# Minibinder variants against an HTH asnC-type domain-containing protein

The target is an HTH asnC-type domain-containing protein from Actinomycetes.

Target sequence: MSQHTLDELDRAILRQLEDDGRRAFREIARNLGSSEATVRARVKRLQDLNILRIVAFADPERLGDSQLALVFLTVDPARHQAVVDTLTEMPEITYVSTLLGRSDICAEVGSANNAELWAFLNQHVSAIEGVRTTETISICKVHKLRYGTPSKE

Starting binder sequence: GSSPAAQPNLYRQFLRALAILFHQNGEDLDEELAVEVWEKSGPTGEHAFEVMDRLAKYIKEKGNPTPEEANEEFAKIMEEVMKES

Backbone model:
Amino acid sequence: MSQHTLDELDRAILRQLEDDGRRAFREIARNLGSSEATVRARVKRLQDLNILRIVAFADPERLGDSQLALVFLTVDPARHQAVVDTLTEMPEITYVSTLLGRSDICAEVGSANNAELWAFLNQHVSAIEGVRTTETISICKVHKLRYGTPSKE
Amino acid sequence: GSSPAAQPNLYRQFLRALAILFHQNGEDLDEELAVEVWEKSGPTGEHAFEVMDRLAKYIKEKGNPTPEEANEEFAKIMEEVMKES
Repeated sequence: MSQHTLDELDRAILRQLEDDGRRAFREIARNLGSSEATVRARVKRLQDLNILRIVAFADPERLGDSQLALVFLTVDPARHQAVVDTLTEMPEITYVSTLLGRSDICAEVGSANNAELWAFLNQHVSAIEGVRTTETISICKVHKLRYGTPSKE
Repeated sequence: GSSPAAQPNLYRQFLRALAILFHQNGEDLDEELAVEVWEKSGPTGEHAFEVMDRLAKYIKEKGNPTPEEANEEFAKIMEEVMKES
């Protein structure tokens, strides 16, 4: 098994943390018959690969939000952490991660409709000091395909 | 995995990770492909995460593959994972 391939333990850890993102590594290790050191190393690797992000999270659909988008930001390096902190405090934002490469930050944004989504992005996200560019991808179309109505774009 | 509607939290995590991978490689996420990967990935979505891990390794080792190269490797990884499961 390669070091970069998810194995059964990795998947079990992800399920434990999906159930409770604040579950102690000692408890995860006990539940899975592993060591705390092993669990900690696996969680760090999953976070480094952007597979796992532990943040405060509300399901947008349970909150009445029906539009989800990913926003990719480039930022001034000196402002990187401050932008992350600002995004993390916004209730519309359900996920934030730091990236390497083309973009510096990915944020997931929920909203009740497209108009509110665009207003939020233009008025609040793009206005954050240090944000240079934003690129947005809508992800709500997959849900519509699951209910028997063809997606039209 | 089961349908996206049956495990929406896991599917959303998968979709987000795949979108990040495609975006950092200069591509937009193909949502229909993401659904296909998810649905073929076993009861807990384990194949979807395996495919994603292998694609991330390929992108890291290749060091900026073209969109065509990334898509070809994605299809190849899908076939390998499905045959191994």

All structures and binding effects described here come from computation, not from experiment.

## R12E/E27D

In the starting binder, the first template, Arg12 of helix 1 lies against target Leu68 and forms a salt bridge with target Glu108. Loop residue Glu27 grazes target Arg102. What happens when the first charge is reversed and the second side chain shortened?

Result: The pair is predicted to be very harmful, and no reliable binding pose emerges. Glu12 would plausibly repel target Glu108, though the two replacements are not tested separately.

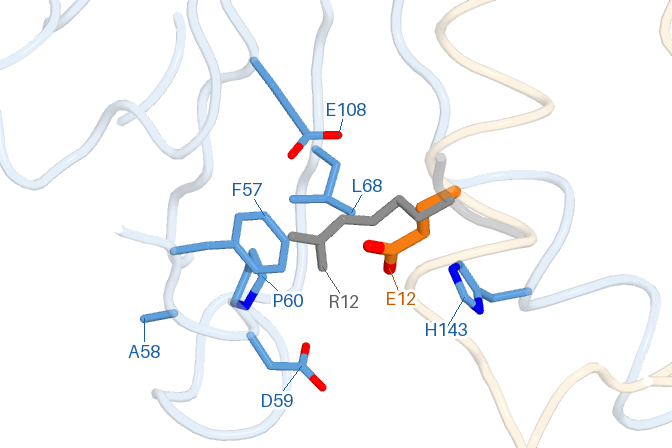
R12E overlaid on the template's pose, with the old side chain gray, the new one orange, and target residues including Leu68 and Glu108 blue. Only one of the repeated predictions is pictured each time, with dashes for its possible hydrogen bonds; the text follows the consensus of the predictions, so the two can differ.

## E31N/E50K

Binder Glu31, in helix 2, rests against target Lys141, while Glu50, in helix 3, makes no lasting contact. How does the binder fare without these two acids?

Result: This mutant comes out behind in the prediction and cannot be placed with confidence. Losing an acid beside a lysine may matter, but so may the charge reversal at position 50.

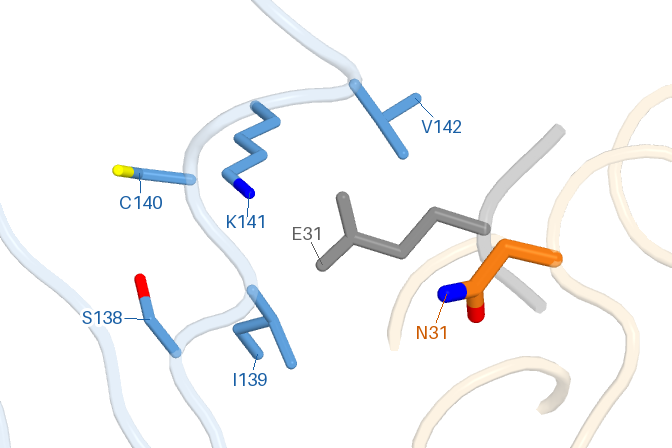
E31N overlaid on the template's pose, beside target residues Ser138 to Val142.

## P8Y

Binder Pro8, early in helix 1, has no consistent partner on the target. What does a tyrosine do here?

Result: The replacement is predicted to strengthen binding greatly, and this mutant becomes the template. The binder shifts, and Tyr8 settles against target Phe57, Pro60 and Val142. Its ring probably covers a hydrophobic patch that proline cannot reach.

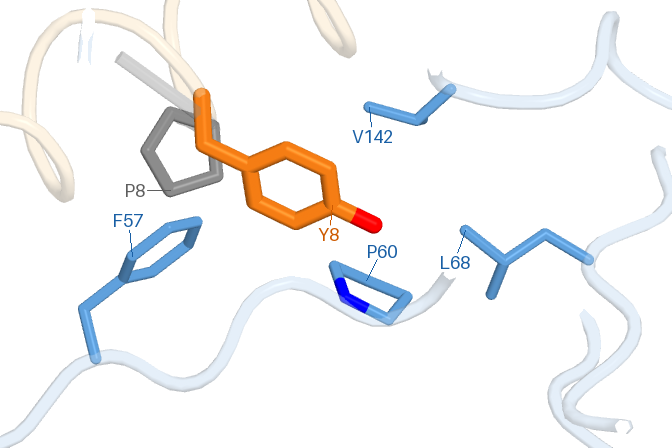
P8Y in the mutant's pose, with target Phe57, Pro60, Leu68 and Val142.

## P4Y/Y8I

In helix 1, binder Pro4 leans on target Tyr147, and Tyr8 covers the patch just described. What if position 4 takes a tyrosine and position 8 an isoleucine?

Result: The change is expected to hurt badly. Tyr4 touches target Tyr147 and Thr149, but Ile8 finds no steady partner, and binder Arg12 loses a hydrogen bond to target Thr94. Position 8 seems to need reach as well as hydrophobicity.

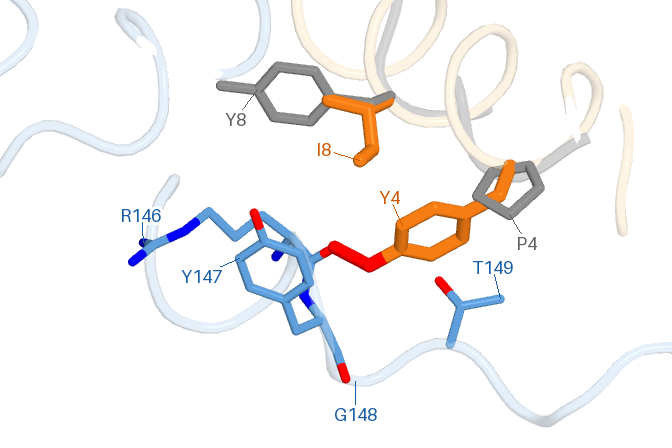
P4Y/Y8I in the mutant's pose, with target residues Arg146 to Thr149.

## R16L/Q24F

Binder Arg16 lies across target Leu70 and Tyr95 and pairs with Glu108. Further along helix 1, Gln24 contacts target Leu99, Arg102 and Ser103 and hydrogen-bonds to the backbone of Leu100 and Ser103. How do hydrophobic side chains compare?

Result: They are predicted to be severely damaging, leaving no trustworthy pose. A likely reason is that neither new side chain can make its predecessor's polar bonds.

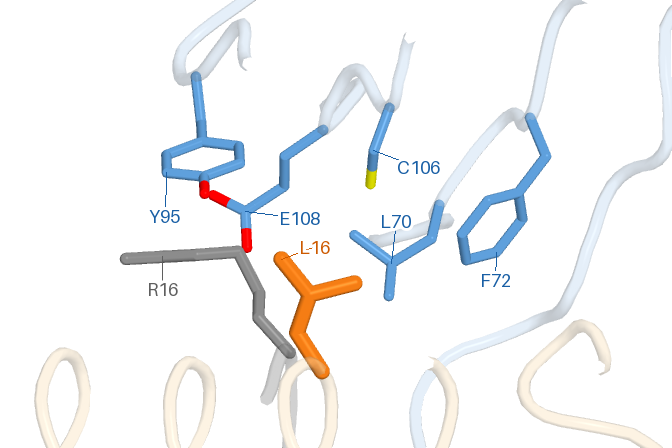
R16L overlaid on the template's pose, near target Leu70, Tyr95 and Glu108.

## L15Y/R16V

Binder Leu15, in helix 1, only brushes target Ile139, while its neighbour Arg16 engages target Leu70, Tyr95 and Glu108. What follows from enlarging one and shrinking the other?

Result: The pair is predicted to weaken binding. Tyr15 meets target Leu70 and Ile139, and Val16 keeps Leu70 and Tyr95 but has no salt bridge. The binder moves, its Ala5 and Tyr8 leave target Phe57, and its Arg12 releases target Thr94. These losses apparently outweigh the added packing.

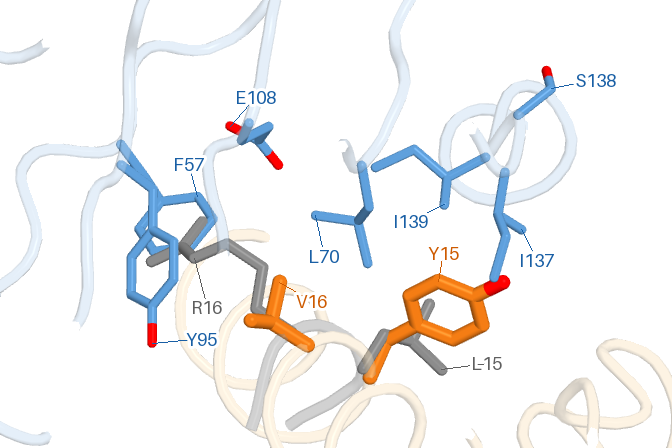
L15Y/R16V in the mutant's pose, with target Phe57, Leu70, Tyr95, Glu108 and Ile139.

## S3N/Q24Y

Binder Ser3, in the opening loop, skims target Glu18 and Asp19, and Gln24 bonds to the target backbone at Leu100 and Ser103. How do asparagine and tyrosine serve in their places?

Result: The mutant falls far behind in the prediction, with no dependable pose. As with phenylalanine, a ring at position 24 may not fit where an amide bonds to the backbone, although neither ring is tested alone.

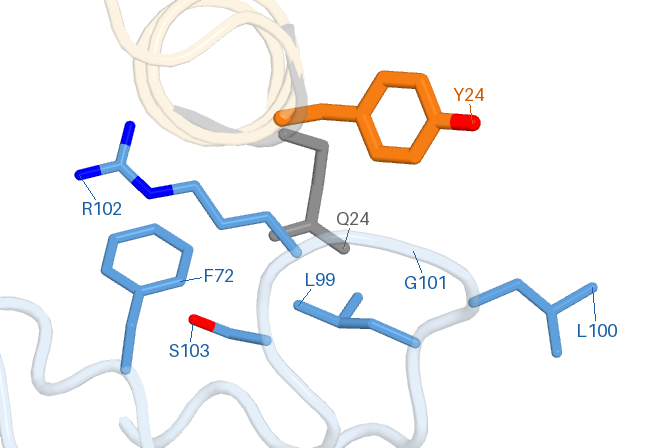
Q24Y overlaid on the template's pose, with target Phe72 and Leu99 to Ser103.

## H23V/W38E

Binder His23, in helix 1, sits among target Phe72, Arg102 and Glu135, with a backbone hydrogen bond to Arg102 and a hydrogen bond to Ser103. Trp38, in helix 2, lightly touches target Leu145. What does replacing both rings do?

Result: It is predicted to be highly harmful, and the binder's placement becomes uncertain. Valine lacks histidine's polar ring, and losing the bulky tryptophan might also disturb the binder's own fold.

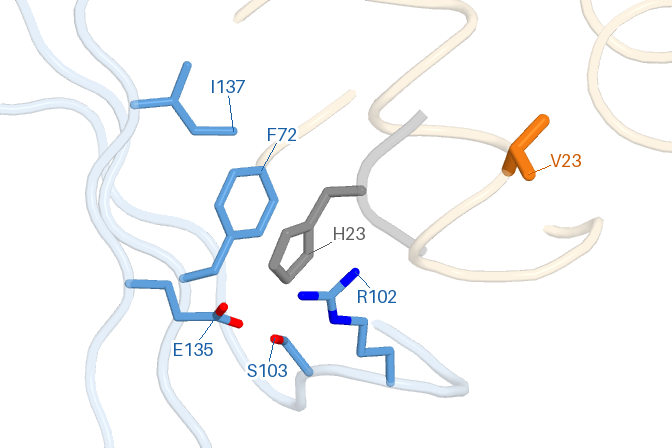
H23V overlaid on the template's pose, near target Phe72, Arg102, Ser103 and Glu135.

## S2G/N9E

Binder Ser2, in the opening loop, just reaches target Glu18, and Asn9, in helix 1, has no regular contact. What comes of adding flexibility at one and negative charge at the other?

Result: Binding is predicted to weaken sharply, and no convincing pose is found. The sparse contacts of the old residues do not explain this.

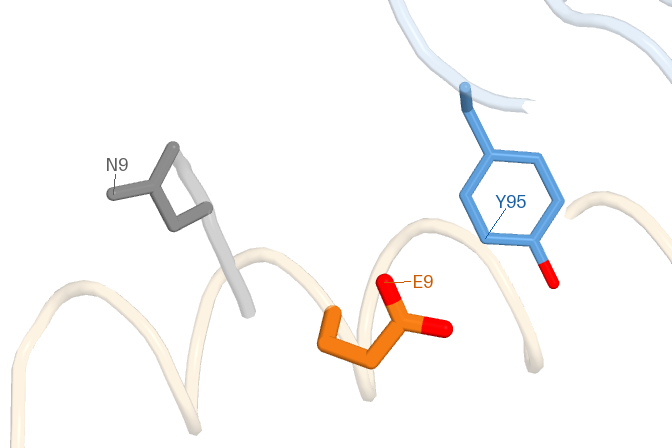
N9E overlaid on the template's pose, with target Tyr95.

## S2G/W38F

Binder Ser2 and Trp38 make only glancing contact, with target Glu18 and Leu145 respectively. What if the same glycine is paired with a smaller aromatic ring at position 38?

Result: This too is expected to hurt greatly, leaving the pose unresolved. The contacts offer no clear cause, since neither position is ever changed alone.

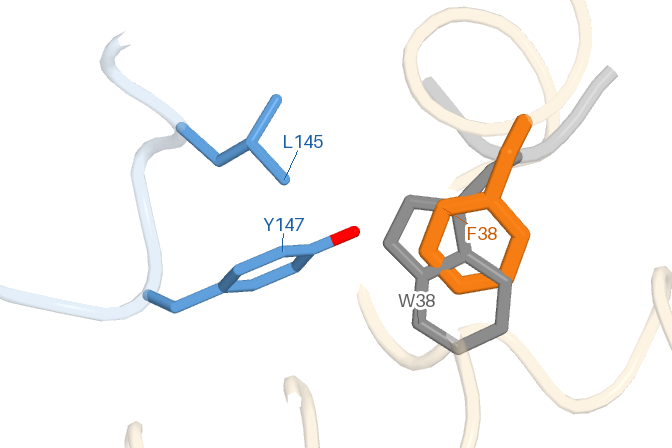
W38F overlaid on the template's pose, with target Leu145 and Tyr147.

## R12Y

In the current template, binder Arg12 hydrogen-bonds to target Thr94 and forms a salt bridge with Glu108. How does tyrosine compare?

Result: This single replacement is predicted to be very damaging. Tyr12 lies against target Leu68 and Ile139 in an altered pose, and binder Ala5 loses target Phe57. Together with the earlier glutamate mutant, this suggests that position 12 needs arginine's positive, hydrogen-bonding tip.

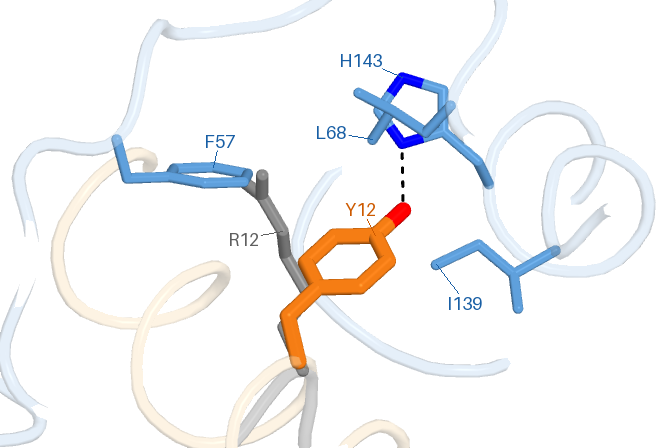
R12Y in the mutant's pose, with target Phe57, Leu68, Ile139 and His143.

## E27L/E31Q

Binder Glu27 now has no stable contact, and Glu31 only grazes target Ile137, Ser138 and Cys140. What happens when both become neutral?

Result: The mutant comes out ahead in the prediction and becomes the template. Leu27 brushes target Arg102, while Gln31 rests on target Cys140 and hydrogen-bonds to the backbone of Ser138 and Cys140. Glutamine can donate hydrogen bonds, unlike glutamate, and reaches further than the asparagine tried earlier. That may explain the gain, though Leu27 could contribute.

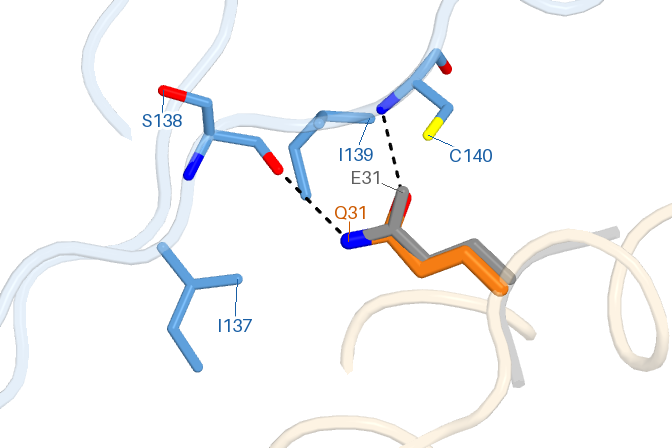
E31Q with target residues Ile137 to Cys140.

## G42E

Binder Gly42 lies in a loop and has no persistent contact with the target. What does a glutamate side chain change?

Result: It is predicted to be harmless but no improvement, so the template keeps glycine. Glu42 reaches target Leu145, but a charged side chain probably gains little from touching a leucine.

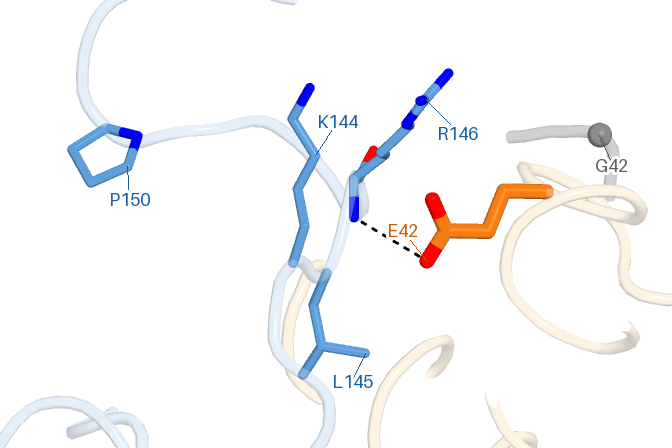
G42E with target Lys144, Leu145, Arg146 and Pro150.

## A19I/V35I

Binder Ala19, in helix 1, scarcely reaches target Leu70 and Phe72, and Val35, in helix 2, skims target Val142. What does isoleucine do at both sites?

Result: The pair is predicted to be advantageous and is carried forward. Ile19 nestles against target Leu70, Phe72 and Ile137, and Ile35 against Val142. Binder His23 gains contact with target Ile137, while binder Leu15 and Arg16 lose packing against target Ile139 and Glu108, though the salt bridge remains. The larger side chains probably fill hydrophobic gaps, with each one's share unknown.

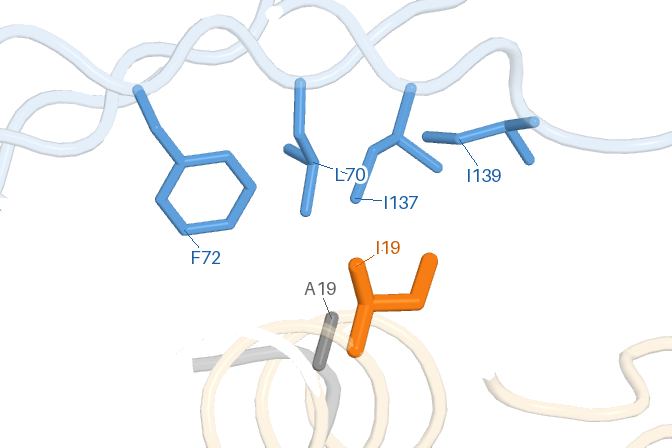
A19I with target Leu70, Phe72, Ile137 and Ile139.

## H23D/P43H

Binder His23 now touches target Phe72, Arg102, Glu135 and Ile137 and retains its hydrogen bonds. Loop residue Pro43 has no steady partner. How do aspartate and histidine fare here?

Result: They are predicted to weaken binding greatly, with no reliable pose. Aspartate would plausibly lose the ring's packing and bring negative charge close to target Glu135.

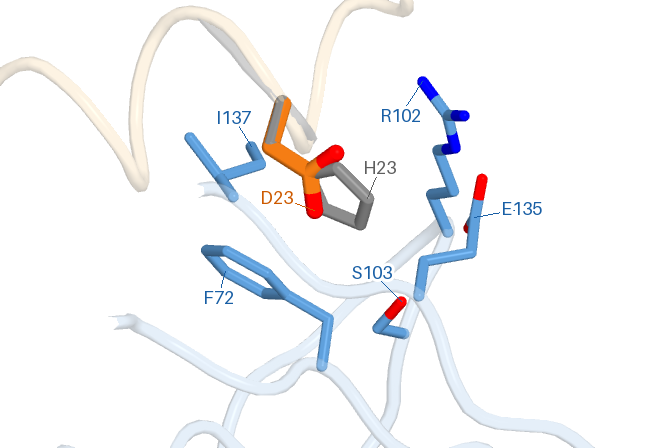
H23D overlaid on the template's pose, near target Phe72, Arg102, Glu135 and Ile137.

## Q7N/R16K

Binder Gln7, in helix 1, rests on target Tyr147 and hydrogen-bonds to its backbone. Arg16 still engages target Leu70, Tyr95 and Glu108. What is the effect of two conservative replacements?

Result: They are expected to hurt. Lys16 keeps the same partners, including the salt bridge, while Asn7 touches target Tyr147 without the hydrogen bond. Asparagine may be too short, though lysine may also be an imperfect substitute.

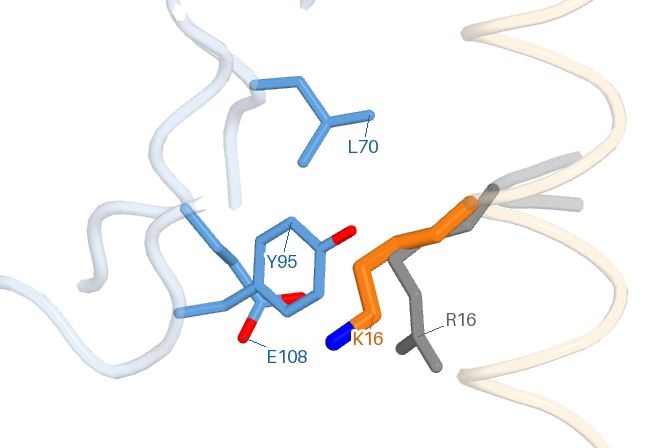
R16K with target Leu70, Tyr95 and Glu108.

## Q7H/H23L

Binder Gln7 bonds to the backbone of target Tyr147, and His23 bonds to target Ser103 while lying against Phe72. What if they become histidine and leucine?

Result: The mutant lands far behind in the prediction and has no well-defined pose. Like valine and aspartate, leucine may be unable to combine ring packing with hydrogen bonding at position 23, though each is tested alongside another replacement.

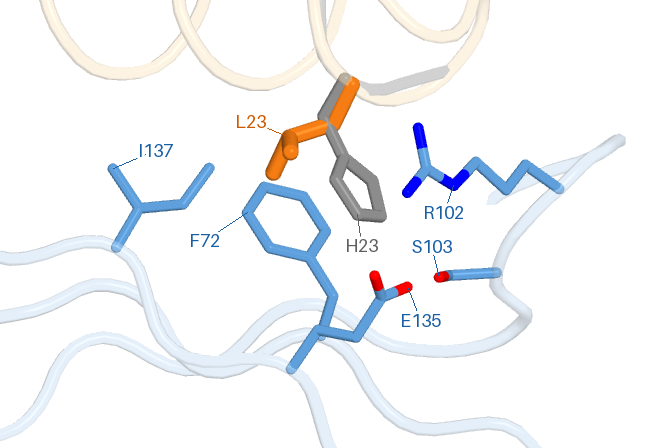
H23L overlaid on the template's pose, near target Phe72, Arg102, Ser103 and Glu135.

## R16M/P43T

Binder Arg16 spans target Leu70 and Tyr95 and pairs with Glu108, whereas Pro43 makes no sustained contact. What do a long, uncharged methionine and a loop threonine do?

Result: The pair is predicted to be harmful. Met16 touches the same target residues without a salt bridge, and Thr43 finds no steady partner. As the pose changes, binder Ala6, Glu46 and Phe49 meet target Glu18, Arg11 and Ile51 respectively, but binder Tyr8 leaves target Phe57. The new contacts apparently do not make up for those lost.

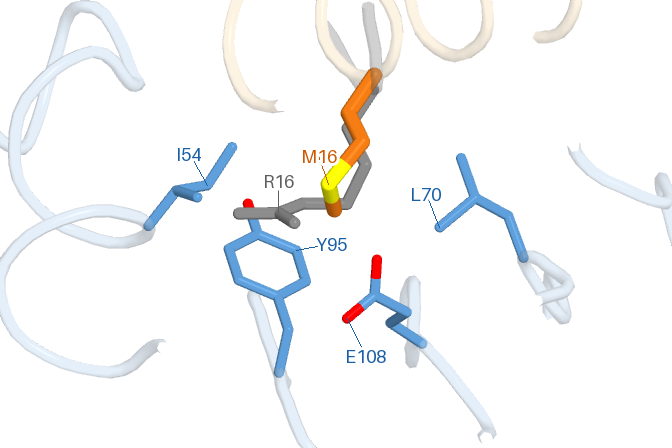
R16M in the mutant's pose, with target Ile54, Leu70, Tyr95 and Glu108.

## P8Y/A19I/E27L/E31Q/V35I

The best design of the series carries these five replacements. It comes out far ahead of the start in the prediction, with a confidently modelled interface.

Final binder sequence: GSSPAAQYNLYRQFLRALIILFHQNGLDLDQELAIEVWEKSGPTGEHAFEVMDRLAKYIKEKGNPTPEEANEEFAKIMEEVMKES

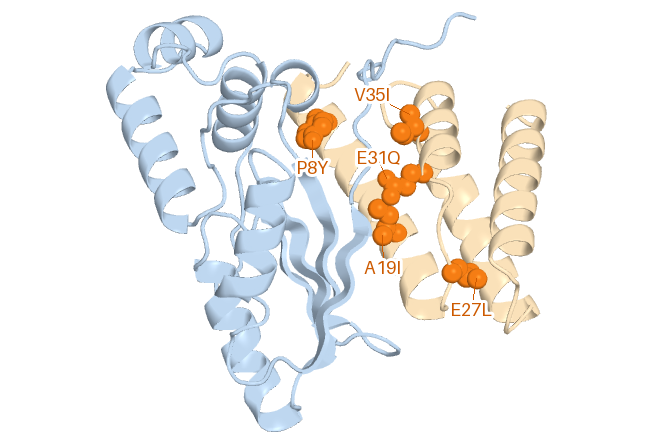
The whole final complex, with the target pale blue, the binder pale orange, and side chains that differ from the start as orange spheres.

## What this target wants from a binder

The predictions favor an interface carried mainly by binder helix 1. Its hydrophobic contacts come from an aromatic residue at position 8, finally lying against target Phe57, Pro60 and Tyr147, and from isoleucines at 19 and 20 around target Phe72. Binder Ala5 and Tyr11 add contacts with target Phe57 and Leu145. Among the retained replacements, only Tyr8 shows its predicted benefit in isolation.

The favored polar residues are arginines at binder positions 12 and 16, facing target Glu108, histidine at 23 beside target Ser103, and glutamines at 7 and 24 that bond to the target backbone. On helix 2, the predictions favor another backbone-bonding glutamine at 31 and an isoleucine at 35 against target Val142.

Mutants that remove either arginine, replace His23, put a ring at 24, or shorten the side chain at 7 or 8 all fare worse in the predictions, although most carry a second replacement. Added bulk looks most useful where it reaches hydrophobic target surface without giving up a salt bridge or hydrogen bond.